# Mutating a nanobody against ribonuclease VapC

The target was ribonuclease VapC from Halobacteriales.

Target sequence: MIFLNSSVLADYLRGHEYAGKYAREQKPAALHTSSTVMRELFYGALNHASQSQTIETVAESLSWLEVIPFTFEDAAEAAAIREELYSNGTPIQTPDVLLAGSVRRAGGTVVTRDRDFEHVEDLDVERRPQEH

Starting nanobody, numbered sequentially along its chain: QVQLVESGGGLVQAGGSLRLSCAASGFTYPPLVIYWYRQAPGKEREWVAAINGYEDSTEYADSVKGRFTISRDNAKNTVYLQMNSLKPEDTAVYYCYVLLKKEYWGQGTQVTVSA

Predicted complex (target, then binder):
């Protein structure tokens, strides 16, 4: 299962070419995100100066995504990841830990612009846009 | 239901200008992100520009940056592509594009730039 994080989805909503291309070209595989990522994007919409965006418009613009609920079991996995990162001295932001919990439990891949997910052990990470 | 209709294409000499329009209808909400793409004969469809309501900003392909300007009028549900300093390599069918649950492509408008 492929999960897009908030950095890639925000870049998609900004119209960045790499993110739009990724969304368009990854068929027939379903693309996913977590409900915790959607909360980040909805909060961003409610607090941004832009007058064009609402929860409804963000949800519709991302309607090509499969949104996966954040479960009780995902919470347990995220807690384990937090402890592992603390023990290794490589903390990452809480929203990223929550997504990493969902993705690692599913045996999936996280697609992200950020390097932070690379600190999470036993997590498949795909960085975008690709570096040269 | 949902429709995207491009207009404003035509034949123009190199160095000239055209303004393309994309009239959008049938959407429940105005799309946050709208793209222009183009396809030259024998080539793959390529991204040209995007406009978004998420940060109220625009993005351009390097090949058109400084020559093309994307804009929109939400009251008319219309997106525009102002194309200046046109070159023969800009010759293509131009499409507007929206991705929601599925892809929505306009039927395209032909732009031909003669030397």
């Amino acid at each position: 299962m492929i999960f897009l994080n908030s950095s890639v989805l925000a870049d998609y909503l900004r119209g960045h070419e790499y993110a739009g291309k990724y969304a368009r070209e990854q068929k027939p595989a379903a693309l996913h995100t977590s409900s915790t990522v959607m909360r980040e994007l909805f909060y961003g919409a409610l607090n941004h100066a832009s007058q064009s965006q609402t929860i409804e418009t963000v949800a519709e613009s991302l309607s090509w995504l499969e949104v996966i609920p954040f479960t009780f079991e995902d919470a347990a996995e995220a807690a384990a990841i937090r402890e592992e990162l603390y023990s290794n001295g490589t903390p990452i932001q809480t929203p990223d830990v929550l997504l990493a919990g969902s993705v690692r439990r599913a045996g999936g891949t996280v697609v992200t612009r950020d390097r932070d997910f690379e600190h999470v052990e036993d997590l498949d990470v795909e960085r975008r846009p690709q570096e040269h | 239901q949902v429709q995207l209709v491009e207009s404003g294409g035509g034949l123009v000499q190199a160095g000239g200008s055209l303004r393309l329009s994309c009239a959008a209808s049938g959407f429940t909400y105005p799309p946050l992100v709208i793209y222009w793409y183009r396809q030259a004969p024998g080539k793959e469809r390529e991204w040209v520009a995007a406009i978004n309501g998420y940060e109220d900003s625009t993005e351009y392909a390097d090949s058109v940056k400084g020559r093309f300007t994307i804009s929109r009028d939400n009251a008319k549900n219309t997106v525009y592509l102002q194309m200046n300093s046109l070159k023969p390599e800009d010759t293509a069918v131009y499409y507007c594009y929206v991705l929601l649950k599925k892809e929505y492509w306009g039927q395209g408008t032909q732009v031909t730039v003669s030397a």

All structures here were modelled, and every statement about binding is a prediction from the computed interface rather than a measurement.

## 1. V33S/N52Q/L99V

In the starting nanobody, the first template, Val33 touched target Leu13, Asn52 hydrogen-bonded to the backbone of target Arg14, and Leu99 lay against target Tyr12, Ala23 and Trp64. Predicted affinity fell sharply. The mutant could not be placed reliably on the target; lost hydrophobic packing was a possible cause, but no single mutation could be blamed.

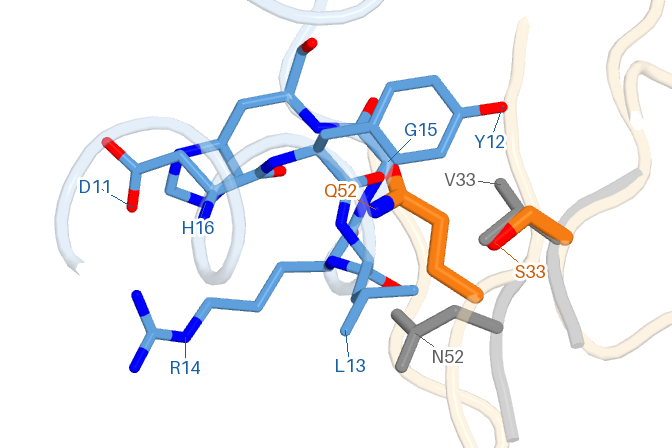
N52Q/V33S laid onto the template's pose near target Leu13 and Arg14, with old side chains gray, new ones orange and target residues blue. Dashes in these pictures mark polar contacts in a single prediction; the discussion ignores those that don't recur across predictions.

## 2. G53S/Y54F/L99F

The backbone of binder Gly53 bonded to target Ser50, Tyr54 rested against target Ala10, Leu13 and Gln53, and Leu99 adjoined target Trp64. The mutations lowered predicted affinity. Ser53 made little contact, and although both phenylalanines found packing partners, backbone hydrogen bonds to target His48, Ser50, Gln53, Ser61 and Trp64 disappeared, suggesting a poorer fit.

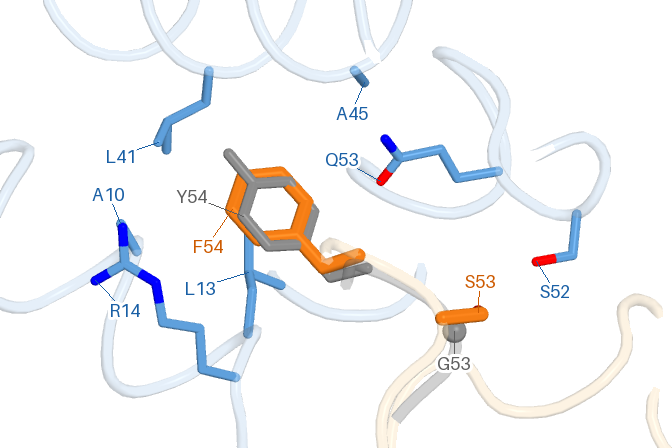
Y54F/G53S beside target Ala10, Leu13, Ala45 and Gln53.

## 3. Y35R/G53A/Y97D

Binder Tyr35 covered target Gly15, Gly53 bonded to target Ser50, and Tyr97 leaned on target Arg24. Predicted affinity rose, and this mutant became the template. Asp97 formed a salt bridge with Arg24, Arg35 bonded to the backbone of target Tyr12, and the Ala53 backbone bonded to target Gln53. The new charge pair plausibly helped, although it was not tested alone and Arg35 brought a like charge near Arg24.

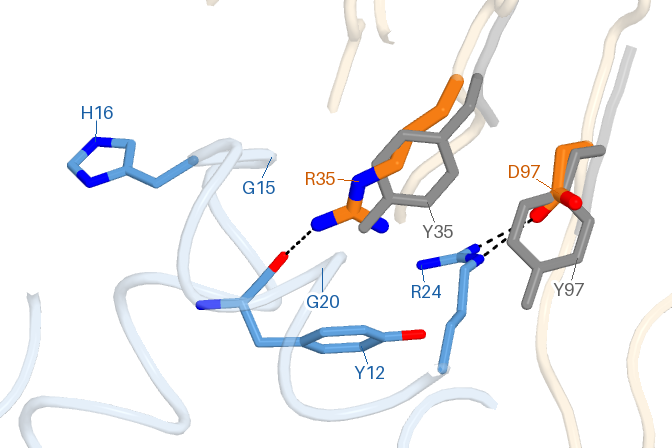
Y35R/Y97D with target Tyr12, Gly15 and Arg24.

## 4. L32A

Leu32, in the binder's CDR1 loop, nestled among target Leu13, Thr57, Val58 and Ser61. With alanine there, predicted affinity fell. The backbone hydrogen bond to Ser61 survived but the packing did not, implying that a methyl group was too small to reach these helical residues.

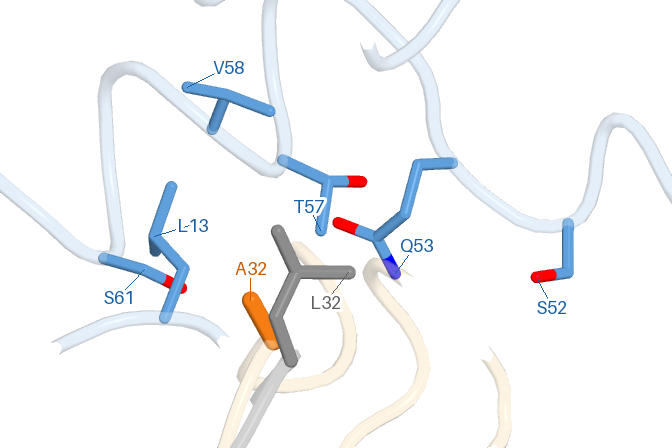
L32A among target Leu13, Thr57, Val58 and Ser61.

## 5. Y54K/L100F/E103D

Binder Tyr54 contacted target Ala10, Leu13 and Arg14, Leu100 shared a backbone hydrogen bond with target Trp64, and Glu103 paired with target Arg24. A large fall in predicted affinity followed. Asp103 kept the salt bridge, but Lys54 touched only target Ser50 and Phe100 lacked the Trp64 bond, making those two the likelier causes.

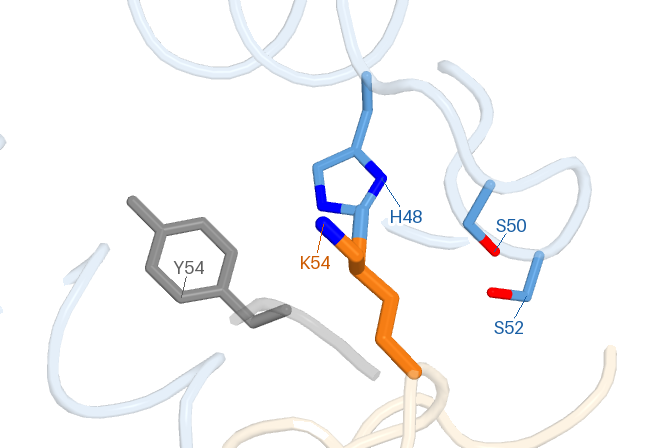
Y54K near target His48 and Ser50, with the template laid onto the mutant's pose.

## 6. D56A

Asp56, in the binder's CDR2, only grazed target His48 and Ser50. Predicted affinity fell steeply. Ala56 made no lasting contact, and some packing on target Tyr12, Gly15 and Ala23 was lost elsewhere. The aspartate's own contacts did not explain so large an effect.

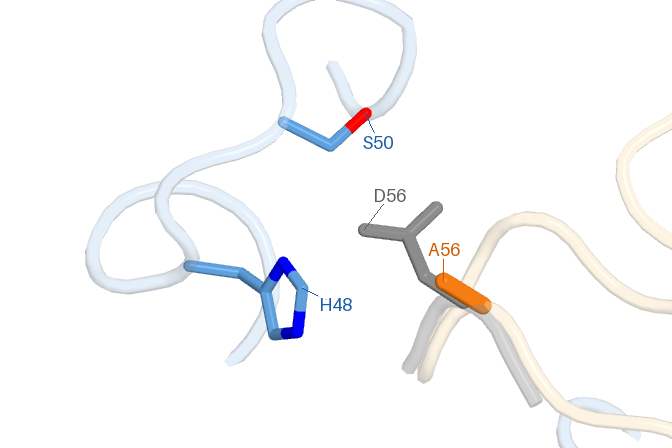
D56A beside target His48 and Ser50.

## 7. V33A/A50S/L99V

Binder Val33 met target Tyr12, Ala50 met target Gly15, and Leu99 touched target Ala23, Arg24 and Trp64. Predicted affinity fell far below the template's, and no dependable complex emerged. As in mutant 1, positions 33 and 99 had both lost hydrophobic bulk, hinting that at least one needed it.

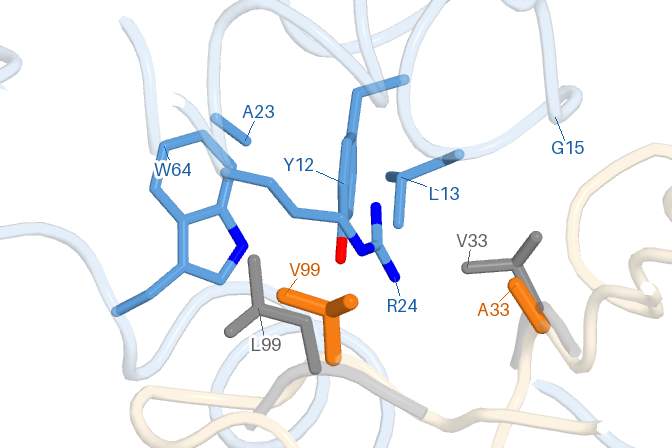
L99V/V33A laid onto the template's pose near target Tyr12, Ala23 and Trp64.

## 8. V33L/A50Q/E59H

Binder Val33 and Ala50 sat against target Tyr12 and Gly15, while Glu59 hydrogen-bonded to target His16. The result was a marked fall in predicted affinity. Leu33 and Gln50 scarcely reached the target, and His59 held no steady contact. The larger side chains may have fitted poorly against the target's Gly15 loop.

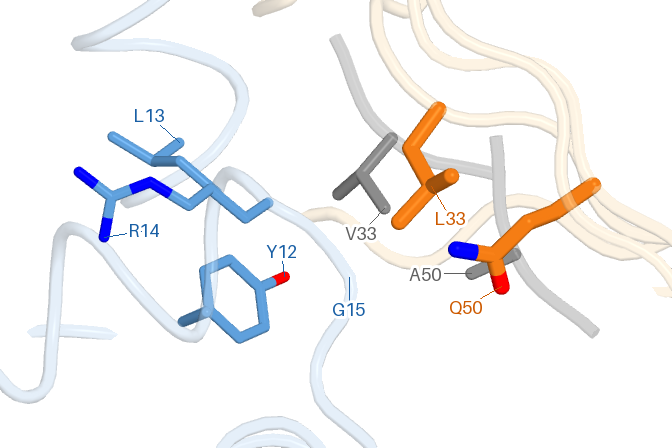
V33L/A50Q facing target Tyr12, Arg14 and Gly15.

## 9. L32S

Binder Leu32 occupied the patch formed by target Leu13, Thr57, Val58 and Ser61. Serine lowered predicted affinity greatly. It hydrogen-bonded to target Gln53, Ser61 and the Thr57 backbone, but these bonds apparently could not replace nonpolar packing, perhaps because polar groups must give up water to form them.

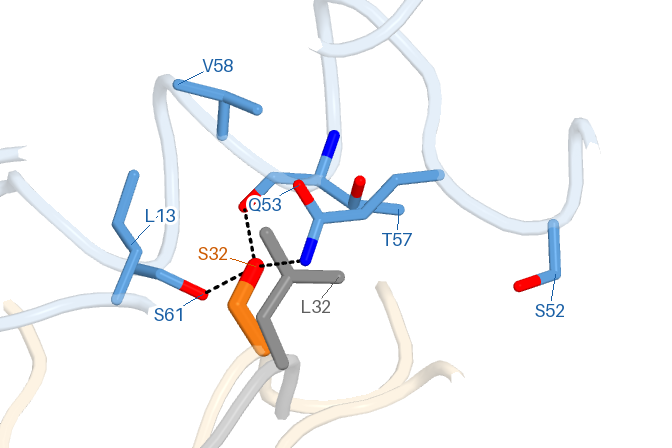
L32S with target Gln53, Thr57 and Ser61.

## 10. R35H

Binder Arg35 touched target Tyr12 and Gly15 and bonded to the Tyr12 backbone, close to target Arg24. Histidine raised predicted affinity, and the mutation joined the template. His35 kept only the Gly15 contact. Since histidine is mostly neutral, relief of repulsion from Arg24 probably outweighed the lost bond, although binder Arg45 now lay near that charge.

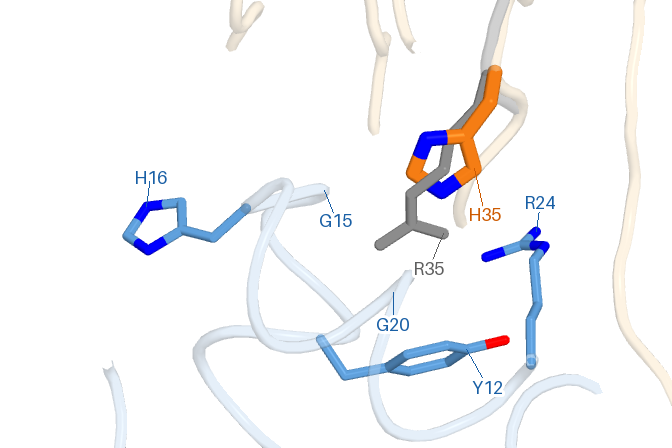
R35H near target Tyr12, Gly15 and Arg24.

## 11. Y29K/E59V/L100K

Binder Tyr29 spanned target Glu56, Thr57 and Glu60, Glu59 bonded to target His16, and Leu100 touched target Glu60. Predicted affinity fell heavily. Lys29 gained a salt bridge to Glu56 but covered less of the helix, and hydrogen bonds to target His16, Ser61 and Trp64 vanished. Matching the acidic surface's charge seemed insufficient compensation.

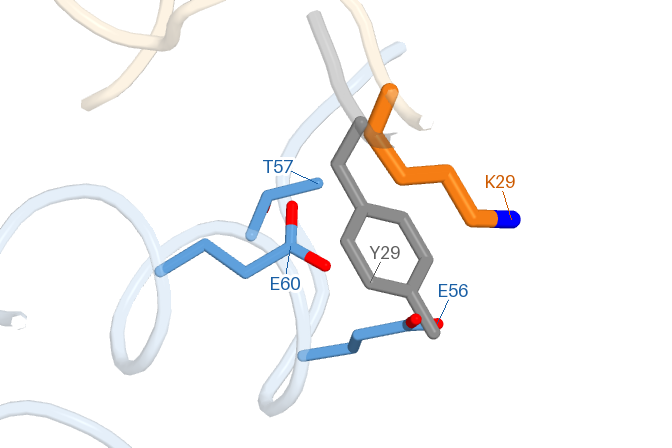
Y29K against target Glu56, Thr57 and Glu60.

## 12. E55Q

Binder Glu55 formed a salt bridge with target Arg14. Predicted affinity stayed about level, and the template was retained. Gln55 still lay against Arg14 and hydrogen-bonded to it, suggesting that the charge was dispensable.

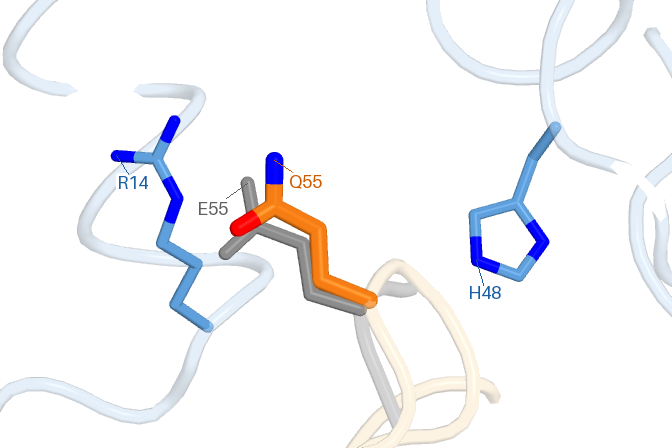
E55Q beside target Arg14 and His48.

## 13. Y54Q/E55L/D97Y

Binder Tyr54 touched target Ala10, Leu13, Arg14 and Gln53, while Glu55 and Asp97 paired with target Arg14 and Arg24. Together, the mutations sent predicted affinity far lower. Gln54 retained only Gln53, Leu55 met target His48 and Gln53, and Tyr97 touched Arg24 without a salt bridge. Given mutant 12, losing the ring at 54 or the charge at 97 probably mattered more than neutralizing position 55.

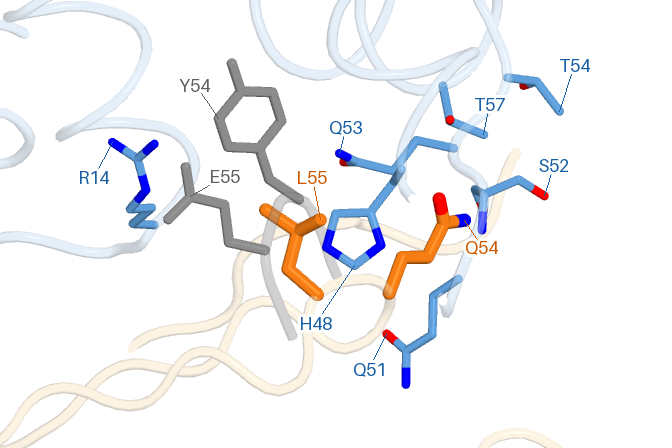
Y54Q/E55L near target Arg14, His48 and Gln53, with the template laid onto the mutant's pose.

## 14. H35Q/D56T/V98Q

Binder His35 rested on target Gly15, Asp56 brushed target His48 and Ser50, and Val98 lightly contacted target Arg24. Predicted affinity fell sharply. No trustworthy binding arrangement was found, so contacts could not identify the cause.

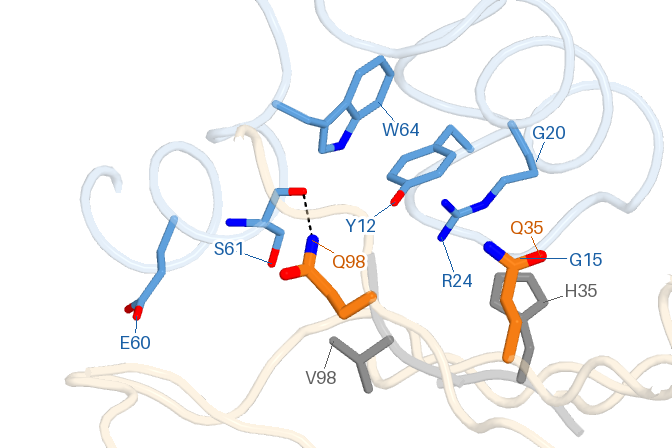
V98Q/H35Q with target Gly15, Arg24 and Trp64.

## 15. A53S/E55G/D97Y

Binder Ala53 skimmed target Ser50, Ser52 and Gln53, while Glu55 and Asp97 bridged to target Arg14 and Arg24. The fall in predicted affinity was large. Ser53 bonded to target Ser52, but both salt bridges disappeared. As in mutant 13, Tyr97 coincided with binder His35 leaving target Gly15, consistent with a preference for aspartate, though Gly55 may also have loosened CDR2.

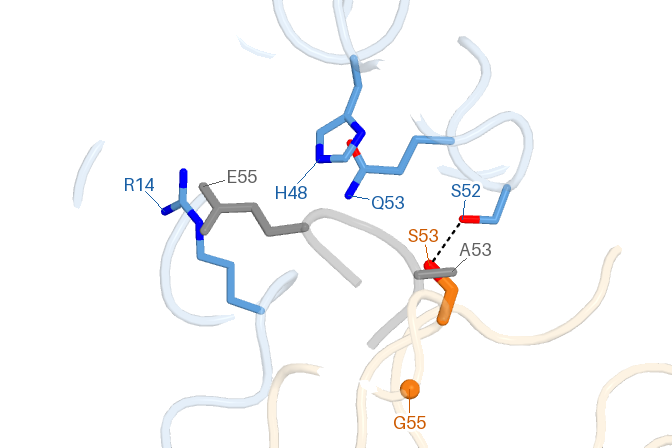
A53S/E55G near target Arg14, Ser52 and Gln53.

## 16. Y54N/E55I/E103R

Binder Tyr54 lay against the target's Leu13 patch, and Glu55 and Glu103 paired with target Arg14 and Arg24. Predicted affinity fell. Asn54 bonded only to target Ser50, Ile55 had no stable partner, and Arg103 sat beside Arg24. Lost packing and charge repulsion could both have contributed.

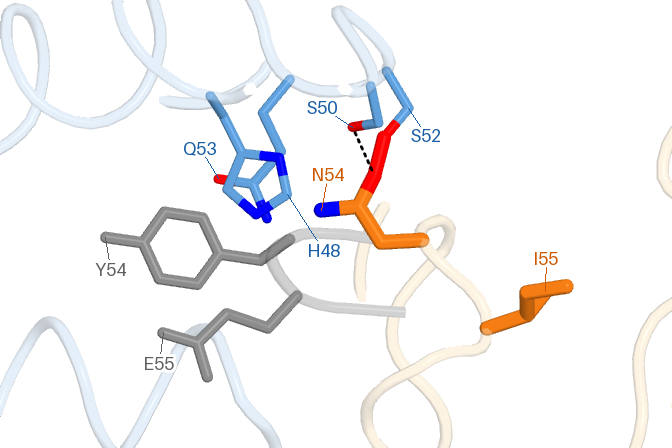
Y54N/E55I near target His48, Ser50 and Gln53, with the template laid onto the mutant's pose.

## 17. D56Y

Binder Asp56 made only glancing contact with target His48 and Ser50. Tyrosine left predicted affinity essentially unchanged and was not adopted. Tyr56 packed against Ser50 and hydrogen-bonded to it, a gain perhaps offset by lost packing on target Ala10, Tyr12 and Arg14.

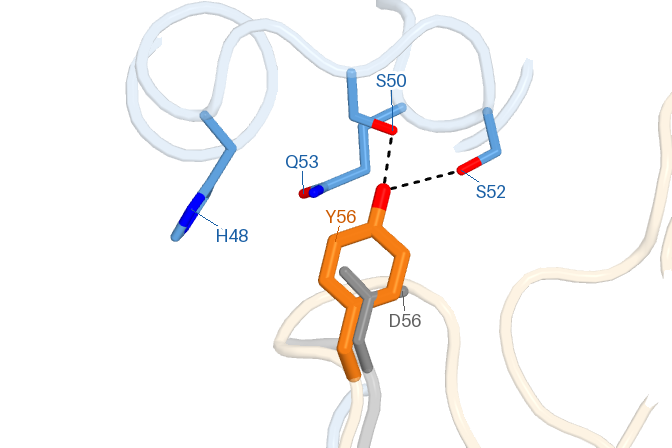
D56Y beside target His48 and Ser50.

## 18. E55V

Binder Glu55 lay along target Arg14, pairing with its charge. Predicted affinity hardly moved, so the template stood. Val55 packed against target Arg14 and His48, again suggesting that other contacts could substitute for this salt bridge.

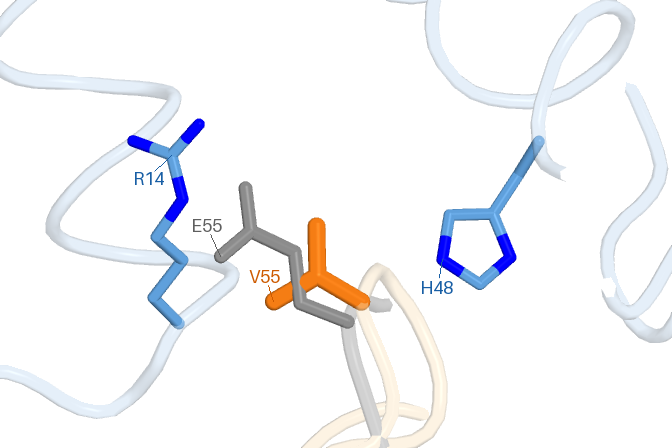
E55V with target Arg14 and His48.

## The final design and the target's preferences

The best design was mutant 10, carrying Y35H/G53A/Y97D, with predicted affinity far above that of the starting nanobody.

Final sequence: QVQLVESGGGLVQAGGSLRLSCAASGFTYPPLVIHWYRQAPGKEREWVAAINAYEDSTEYADSVKGRFTISRDNAKNTVYLQMNSLKPEDTAVYYCDVLLKKEYWGQGTQVTVSA

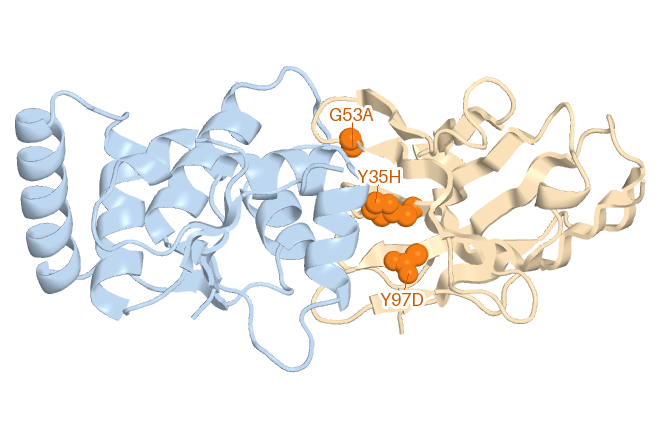
The final complex, with the target pale blue, the binder pale orange and the Y35H/G53A/Y97D side chains as orange spheres.

The predictions favored substantial hydrophobic side chains at the heart of the interface: binder Leu32 against target Leu13, Thr57 and Val58, Tyr54 against target Ala10 and Leu13, and Leu99 against target Tyr12 and Trp64. Of these, only Leu32 was tested alone. Around them, the preferred design kept binder Tyr29 on the target's acidic helix, compact Val33 and Ala50 by target Tyr12 and Gly15, and hydrogen bonds from Asn52, Glu59 and the Leu100 backbone.

Near target Arg24, the predictions favored acidic binder residues at 97 and 103, and histidine over arginine at 35. Binder position 55 tolerated glutamine or valine, while 56 accepted tyrosine but not alanine. The changes to avoid were shrinking the hydrophobic anchors, trading their packing for polar bonds, and adding positive charge beside Arg24.